# Minibinder replacements against a bacterial carrier domain-containing protein

The target was a carrier domain-containing protein from bacteria.

Target sequence: MVASTTVCGSTSWRRSTRKSEMQGATDLQGRITRLFADRLNLEIPSAETDLFETGALDSMGFVELLAQLEREFRVEVALGDIEMDNFRSIARIADFVAARLRVQETA

Starting minibinder: QEYREYFRRLIRLIARFRKSEPVDVYYERVREDGREYLILYLIFEENGRTRTLTFTYEVEDGNLYMIGFRAQ

Modelled complex:
């Protein structure tokens, strides 16, 4: 509701620190949720939904997801990263992407 | 059934994503505890090393349900 934080640039505590820290992990989850909806045509009801047990992703959808993650976030998914626990839910995918972005930043 | 077409499409998609073709592809059927499984193996060569991407499916009424995947 108060996304009207359009007062950005005015006071240091409200605009910068709170937004960045509060939305960092949640922002990735939101972006990935939209990626599922927009690119994979899948409406995933929560970040904790098991994408494989529910049948939301089959192997085709999984490979497409990998391609879309690389495109959206400019990360590389190596063969060694391909295991179910990394991609089981939107929350897990967000953690994976965050970890990859951190590694690529230091390399 | 029509798994060959399905796997052909999947392999093409994977090859495009990886920008490389697998050097070998095969699958096997396994029956265990009254259930039927199908395991797809895609073999890649990378800098003289063999890497294997595996997809595991449960077969039910002619349909494939992915239950696992991993890479070695």
């Amino acid at each position: 509701m108060v996304a009207s934080t359009t007062v950005c640039g005015s006071t240091s505590w409200r605009r910068s620190t709170r937004k960045s820290e509060m939305q960092g992990a949640t922002d990735l989850q939101g972006r990935i949720t939209r990626l599922f909806a927009d690119r994979l045509n899948l409406e995933i009801p929560s970040a904790e939904t098991d994408l494989f047990e529910t049948g939301a992703l089959d192997s085709m959808g999984f490979v497409e997801l990998l391609a879309q993650l690389e495109r959206e976030f400019r990360v590389e998914v190596a063969l060694g990263d391909i295991e179910m626990d990394n991609f089981r839910s939107i929350a897990r995918i967000a953690d994976f992407v965050a970890a990859r972005l951190r590694v690529q930043e230091t390399a | 059934q029509e798994y060959r077409e399905y796997f052909r499409r999947l392999i093409r998609l994977i090859a495009r994503f990886r920008k490389s073709e697998p050097v070998d592809v095969y699958y096997e059927r396994v029956r265990e505890d009254g259930r039927e499984y199908l395991i797809l193996y895609l073999i890649f060569e990378e800098n003289g090393r063999t890497r294997t991407l595996t997809f595991t499916y449960e077969v039910e009424d002619g349909n494939l349900y992915m239950i696992g995947f991993r890479a070695q």

All structures and outcomes here were computed, and none was checked by experiment.

## The helix and sheet facing the target

In round 1, Tyr6→His/Phe55→Ser made predicted binding far weaker, and the starting design remained the baseline. In the binder's first helix, Tyr6 had hydrogen-bonded to target Asp58 and Ser59, but the shorter histidine lost Asp58. On the third strand, Phe55 had rested against target Ser59, whereas serine made no steady contact. Either loss could have mattered.

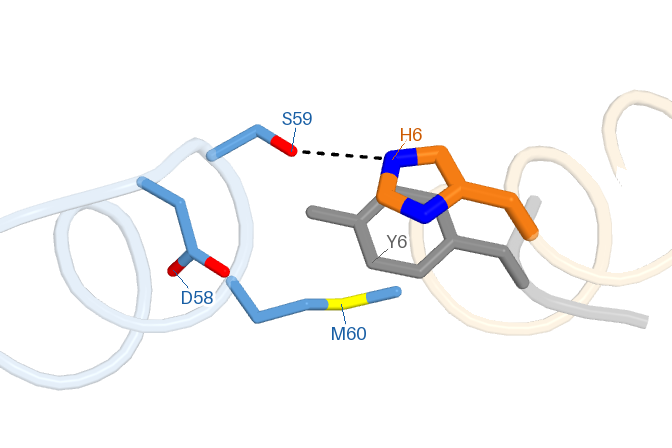
Tyr6→His beside target Asp58, Ser59 and Met60, with the old side chain gray, the new one orange and target residues blue. The close-ups each come from a single predicted structure, whose polar contacts are dashed; a bond that most other predictions lack is treated as absent in the text.

Swapped into the baseline in round 2, Leu10→Val/Arg51→Tyr/Phe69→Tyr severely impaired predicted binding and was dropped. Binder Leu10 had covered target Ser59 and Met60, Arg51 had met target Leu79, and Phe69 had occupied a largely hydrophobic patch including target Phe52, Phe62 and Met84. A hydroxyl might have suited that patch poorly, but the variant could not be placed reliably, leaving the cause open.

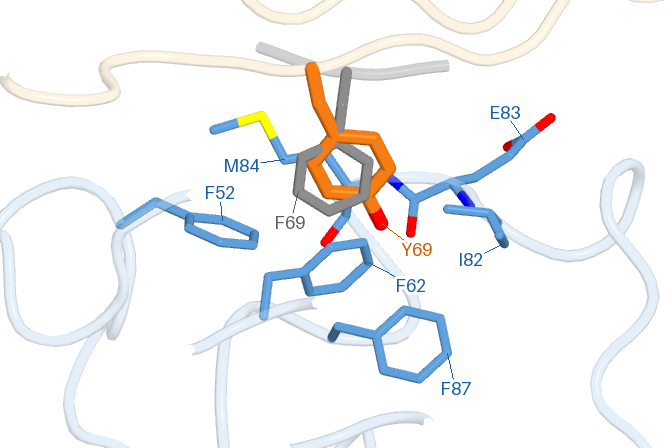
Phe69→Tyr among target Phe52, Phe62, Ile82, Glu83, Met84 and Phe87.

With Phe17→Tyr/Arg18→Gln/Ala71→Ser in the binder in round 3, predicted affinity held, and the baseline stayed. Tyr17 kept the helix against target Leu66 and Ala67 and added a hydrogen bond to target Glu70, while Gln18 still met target Leu79. On the fourth strand, Ser71 lost alanine's backbone hydrogen bond with target Ile82. Gain and loss may have cancelled.

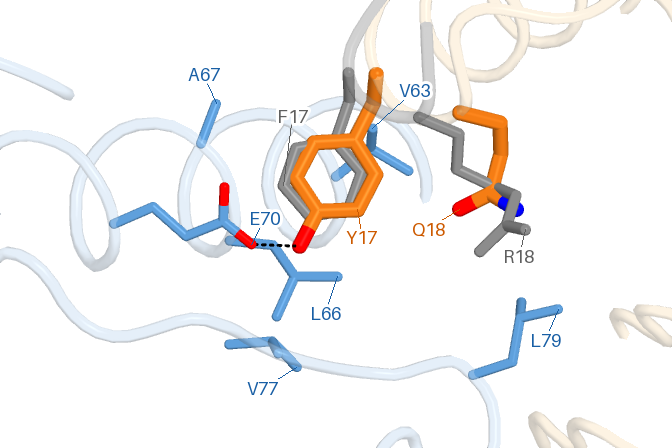
Phe17→Tyr and Arg18→Gln near target Leu66, Ala67, Glu70 and Leu79.

In round 4, Met66→Leu/Phe69→Met made predicted binding stronger, and the pair entered the baseline. On the binder's fourth strand, Leu66 kept target Phe52 and Ser59 while trading Asp58 for the nonpolar Met84. Met69 retained phenylalanine's partners and added a backbone-to-backbone hydrogen bond with target Met84. Its flexibility may have let the strand settle closer, although neither replacement was tested alone.

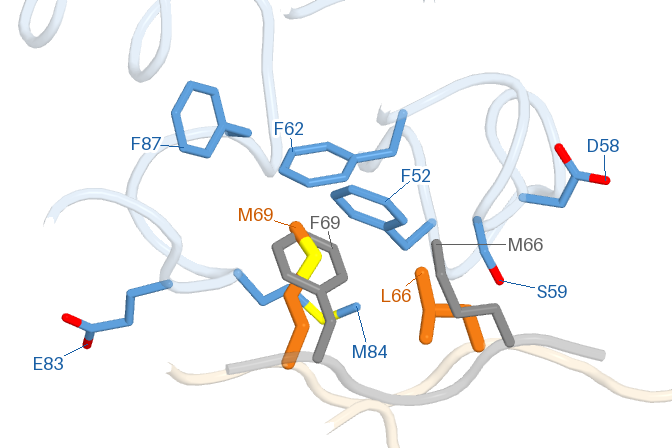
Met66→Leu and Phe69→Met near target Phe52, Ser59, Phe62 and Met84.

Swapped into the baseline in round 5, Leu13→Ile/Leu53→Lys/Met69→Glu sharply impaired modelled binding and was discarded. Binder Leu13 had lain against target Met60 and Val63, Leu53 against target Leu79 and Ile82, and Met69 in the patch around target Phe62. No dependable bound structure emerged. Burying charges on those greasy surfaces would have been costly, which offered a plausible explanation.

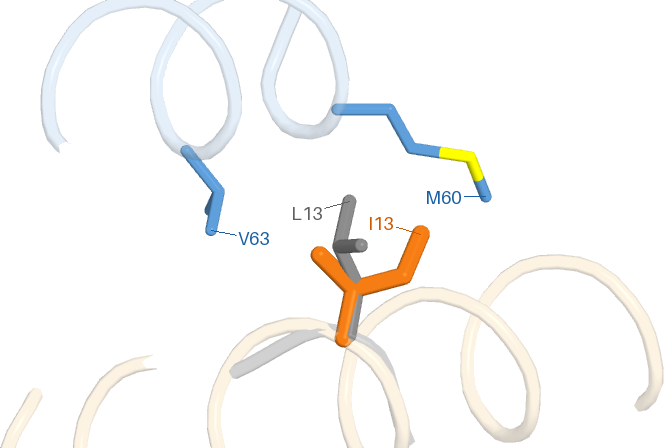
Leu13→Ile near target Met60 and Val63, with the variant laid onto the earlier design's pose.

## Contacts around target Ser59, Met60 and Val63

When Arg9→Glu/Phe17→Met went into the binder in round 6, predicted affinity held, and neither was kept. Glu9 touched target Met60 as arginine had, despite the reversed charge. Met17 retained only Leu66 from the ring's target partners, Val63, Leu66, Ala67 and Glu70. That broad aromatic contact apparently contributed less than its size suggested.

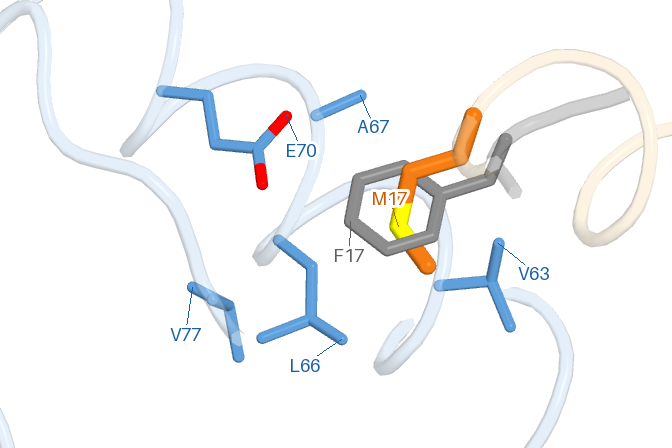
Phe17→Met facing target Val63, Leu66, Ala67, Glu70 and Val77.

In round 7, Arg9→Tyr/Leu66→Ser made predicted binding weaker, so the baseline stood. Tyr9 still met target Met60. Binder Ser66 hydrogen-bonded to target Ser59 but gave up leucine's packing with target Phe52 and Met84, and binder Tyr6 lost a hydrogen bond to Ser59. The new polar contacts seemed a poor exchange for hydrophobic cover.

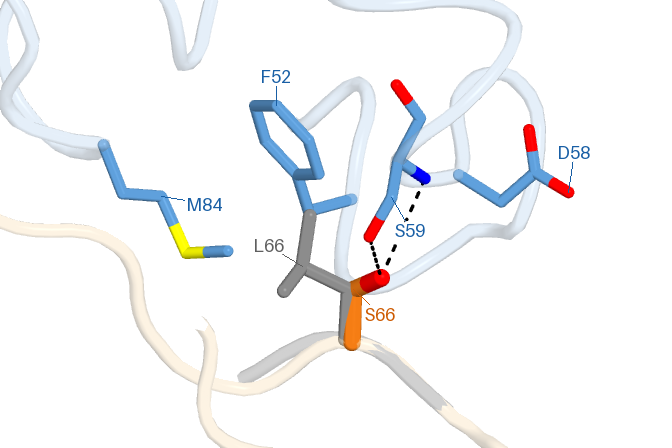
Leu66→Ser beside target Phe52, Asp58, Ser59 and Met84.

Swapped into the baseline in round 8, Arg4→Glu/Arg9→Asn/Phe17→Val did not appreciably alter predicted binding and was not retained. Binder position 4 made no lasting target contact with either residue. Asn9 only grazed target Met60, and Val17 kept target Val63 and Ala67 while losing Leu66 and Glu70. Binder Arg18 gained a hydrogen bond to the target Val77 backbone, perhaps offsetting the smaller side chains.

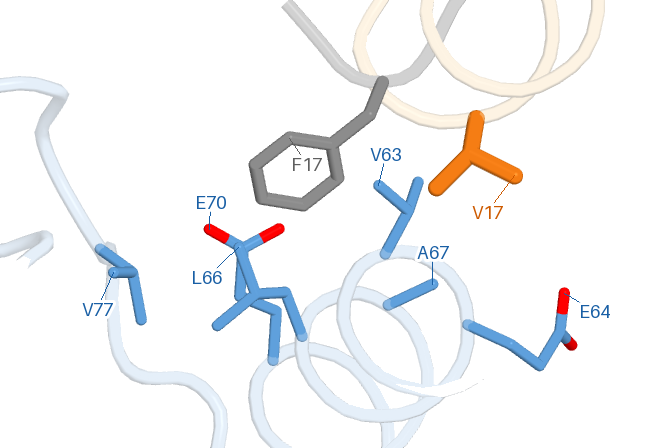
Phe17→Val near target Val63, Leu66, Ala67 and Glu70.

With Leu10→Phe/Ile14→Leu/Thr54→Arg in the binder in round 9, predicted affinity rose, and all three joined the baseline. The larger Phe10 extended leucine's coverage of target Ser59 and Met60 to Val63, and binder Tyr6 gained a hydrogen bond to the Ser59 backbone. Leu14 met target Val63 as isoleucine had, while position 54 stayed out of steady contact. Fuller packing by the helix was a plausible cause, though the replacements were not separated.

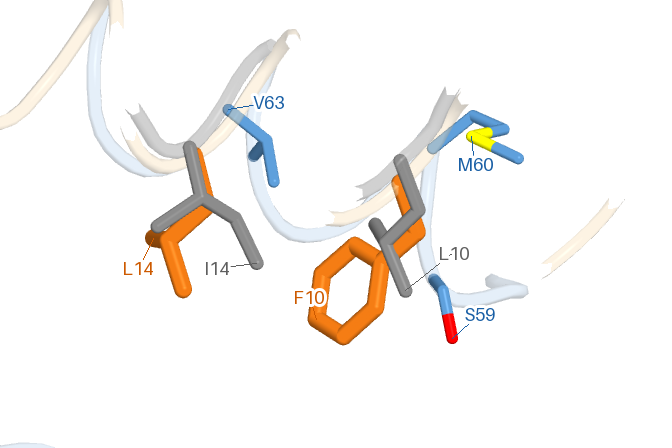
Leu10→Phe and Ile14→Leu against target Ser59, Met60 and Val63.

## Target Leu79 and the neighboring helix

In round 10, Arg18→Ile/Leu53→Tyr made predicted binding weaker and was set aside. Ile18 still touched target Leu79 but could not reproduce arginine's hydrogen bond to the target Val77 backbone. Tyr53 kept target Leu79 and lost Ile82, and binder Ala71 lost its backbone bond with Ile82. The bulky ring may have disturbed that pairing.

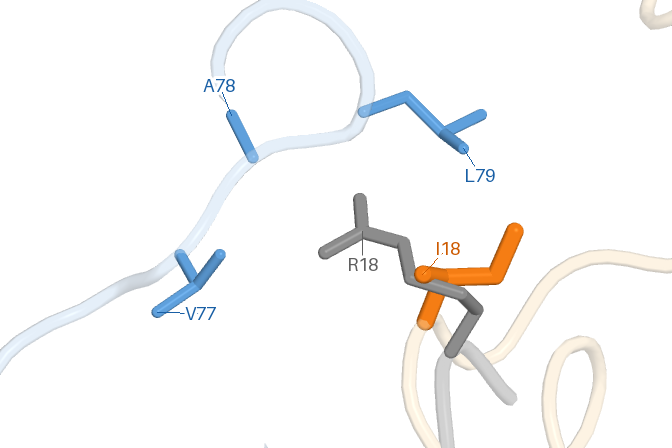
Arg18→Ile beside target Val77, Ala78 and Leu79.

Swapped into the baseline in round 11, Arg9→Asn/Phe17→Val left predicted binding essentially unaltered and was not adopted. Asn9 again made only glancing contact with target Met60. Val17 reached target Val63, Leu66 and Ala67 but not Glu70, and binder Leu13 lost its packing on target Met60 and Val63. This stretch of helix appeared to tolerate some rearrangement.

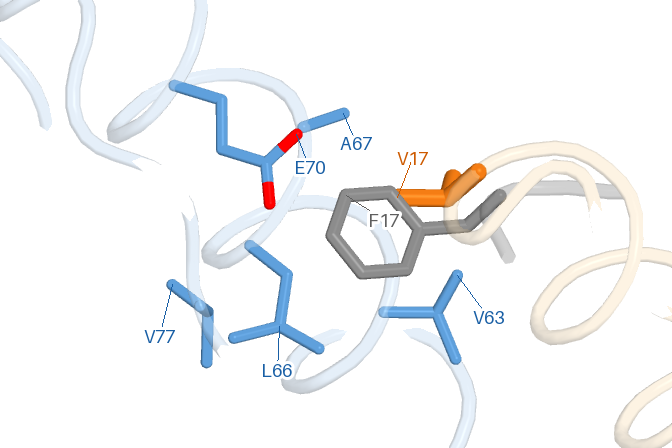
Phe17→Val opposite target Val63, Leu66, Ala67, Glu70 and Val77.

When Glu46→Asp/Leu53→Arg/Gly68→Ala went into the binder in round 12, predicted affinity fell steeply, and the baseline stayed. Asp46 lost a marginal contact with target Leu79, and Ala68, like glycine, only brushed target Met84. Arg53 hydrogen-bonded to the Leu79 backbone but abandoned target Ile82, and the backbone bond between binder Ala71 and Ile82 vanished again. A long, charged side chain probably fitted poorly where leucine had sat.

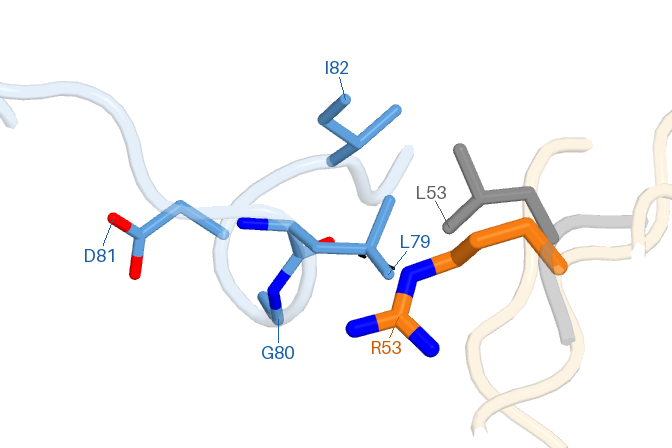
Leu53→Arg near target Leu79, Gly80, Asp81 and Ile82.

In round 13, Leu14→Ile/Tyr27→Val made predicted binding no different and was not kept. The restored Ile14 had only a faint contact with target Val63, which binder Phe17 now touched. Position 27, on the first strand, had no steady target contact before or after. This suggested that Leu14 had not been the main source of the gain in round 9.

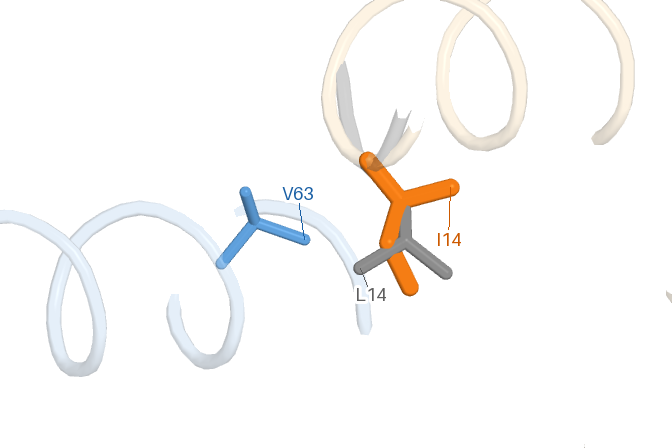
Leu14→Ile next to target Val63.

Swapped into the baseline in round 14, Arg9→Leu/Arg51→His did not noticeably alter modelled binding, and both arginines stayed. Leu9 took over the contact with target Met60, and His51 the one with target Leu79, so neither site seemed to need arginine's charge. Binder Arg18 lost its hydrogen bond to target Val77 without evident cost.

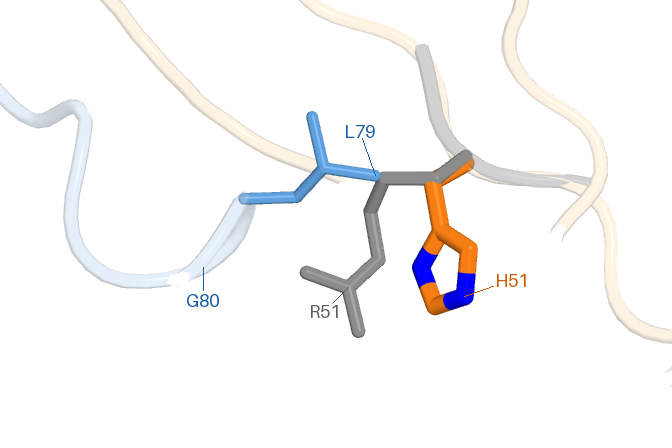
Arg51→His beside target Leu79 and Gly80.

With Arg9→Glu/Leu53→Phe in the binder in round 15, predicted affinity fell sharply, and the pair was dropped. Glu9 still met target Met60, and Phe53 kept both of leucine's target partners, Leu79 and Ile82. However, binder Ala71 lost target Gly80 and its backbone bond with Ile82, and binder Arg18 lost target Val77. Since Glu9 had been tolerated in round 6, the ring was the likelier cause, suggesting that shape mattered here as well as hydrophobicity.

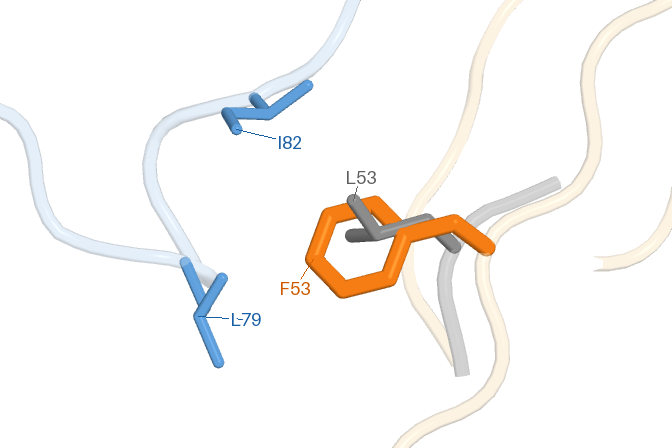
Leu53→Phe against target Leu79 and Ile82.

## The fourth strand and surrounding contacts

In round 16, Glu46→Asp/Gly68→Gln made predicted binding no different, and the baseline was unchanged. Asp46 again gave up the slight contact with target Leu79, while Gln68 skimmed target Met84 as glycine had. Both binder positions looked peripheral, which pointed further toward Arg53 as the problem in round 12.

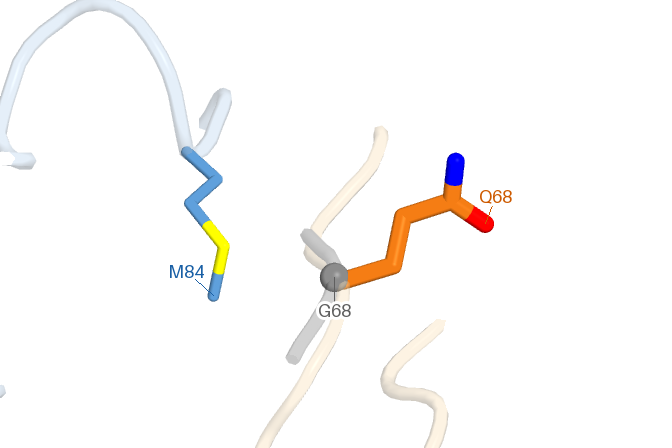
Gly68→Gln near target Met84.

Swapped into the baseline in round 17, Arg51→Met/Phe55→Met/Ala71→Met impaired predicted binding and was not carried forward. Met51 preserved the contact with target Leu79, but Met55 lost phenylalanine's packing on target Ile82. Met71 kept the backbone bond with Ile82 and reached Leu79, yet lost the bond to target Glu83. Binder Leu53 meanwhile lost Leu79, so the larger residue at 71 may have displaced a useful contact.

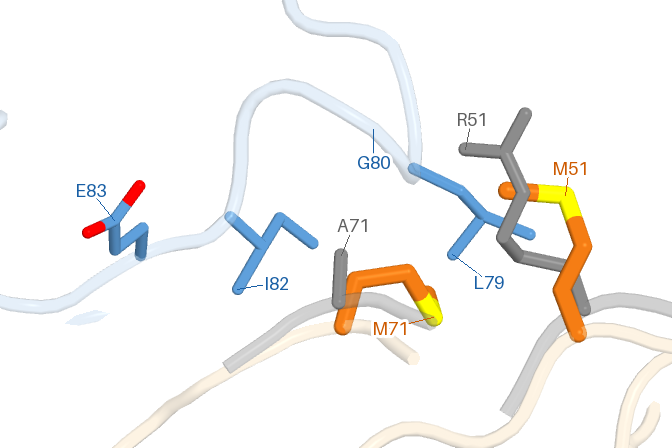
Arg51→Met and Ala71→Met near target Leu79, Gly80, Ile82 and Glu83.

When Glu46→Ile/Leu66→Phe/Ala71→Thr went into the binder in round 18, predicted affinity fell, and the baseline stood. Ile46 gained packing with target Leu79, and Phe66 added target Asp58 and Ser59 to leucine's partners. Thr71 hydrogen-bonded to the Leu79 backbone but lost the pairing with target Ile82, while binder Tyr6 lost its bond to the Ser59 backbone. The extra bulk apparently did not make up for those losses.

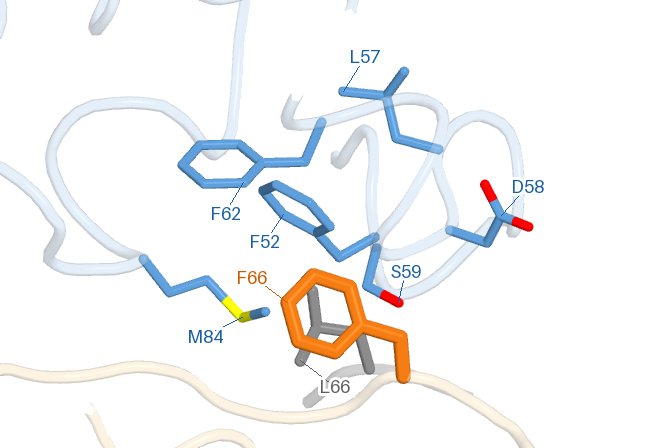
Leu66→Phe among target Phe52, Asp58, Ser59, Phe62 and Met84.

In round 19, Phe17→Met/Gly68→Ala made predicted binding no different and was not adopted. Met17 kept target Leu66 and Ala67 and exchanged Glu70 for Val63, which binder Leu13 stopped touching. Ala68 remained on the fringe of target Met84. Methionine again seemed an adequate substitute for the ring.

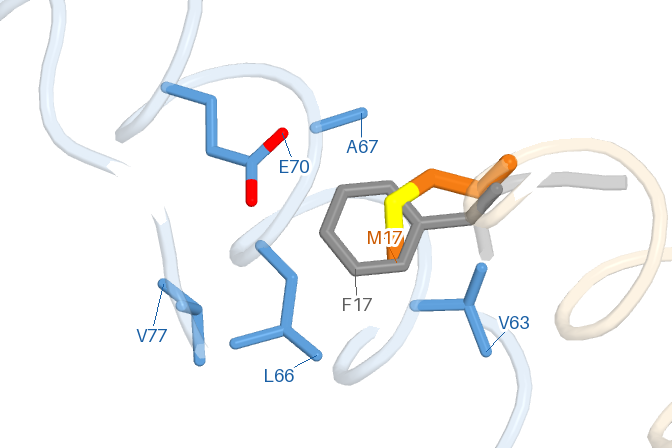
Phe17→Met alongside target Val63, Leu66, Ala67, Glu70 and Val77.

## What the target wanted from a binder

The best design was the baseline from round 9, carrying Leu10→Phe/Ile14→Leu/Thr54→Arg/Met66→Leu/Phe69→Met. Its interface was modelled with confidence, and its predicted binding was far stronger than that of the starting design.

Final minibinder: QEYREYFRRFIRLLARFRKSEPVDVYYERVREDGREYLILYLIFEENGRTRTLRFTYEVEDGNLYLIGMRAQ

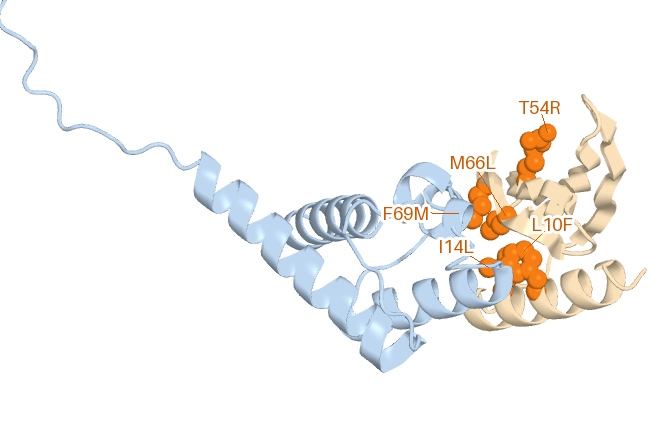
The final complex, with the target pale blue, the binder pale orange and side chains that differ from the start as orange spheres.

On the binder's helix, the predictions favored Tyr6 for hydrogen bonding to target Ser59, and a large hydrophobic residue, Phe10, across target Ser59, Met60 and Val63. On the fourth strand, they favored nonaromatic hydrophobic side chains, Leu66 and Met69, against target Phe52 and Met84. They also favored Leu53 against target Leu79 and Ile82, Phe55 against Ile82, and a small Ala71. The best design paired the backbones of binder Met69 and Ala71 with those of target Met84 and Ile82.

Binder positions 9 and 17 accepted varied side chains, as did the peripheral position 68. Because replacements always came in groups, the preferences at single positions remained inferences. The predictions argued most consistently against charged or aromatic residues at binder position 53, and also against polar side chains at 66 and 69. Added bulk or new hydrogen bonds were not favored when they came at the expense of hydrophobic packing or the backbone pairing with target Ile82.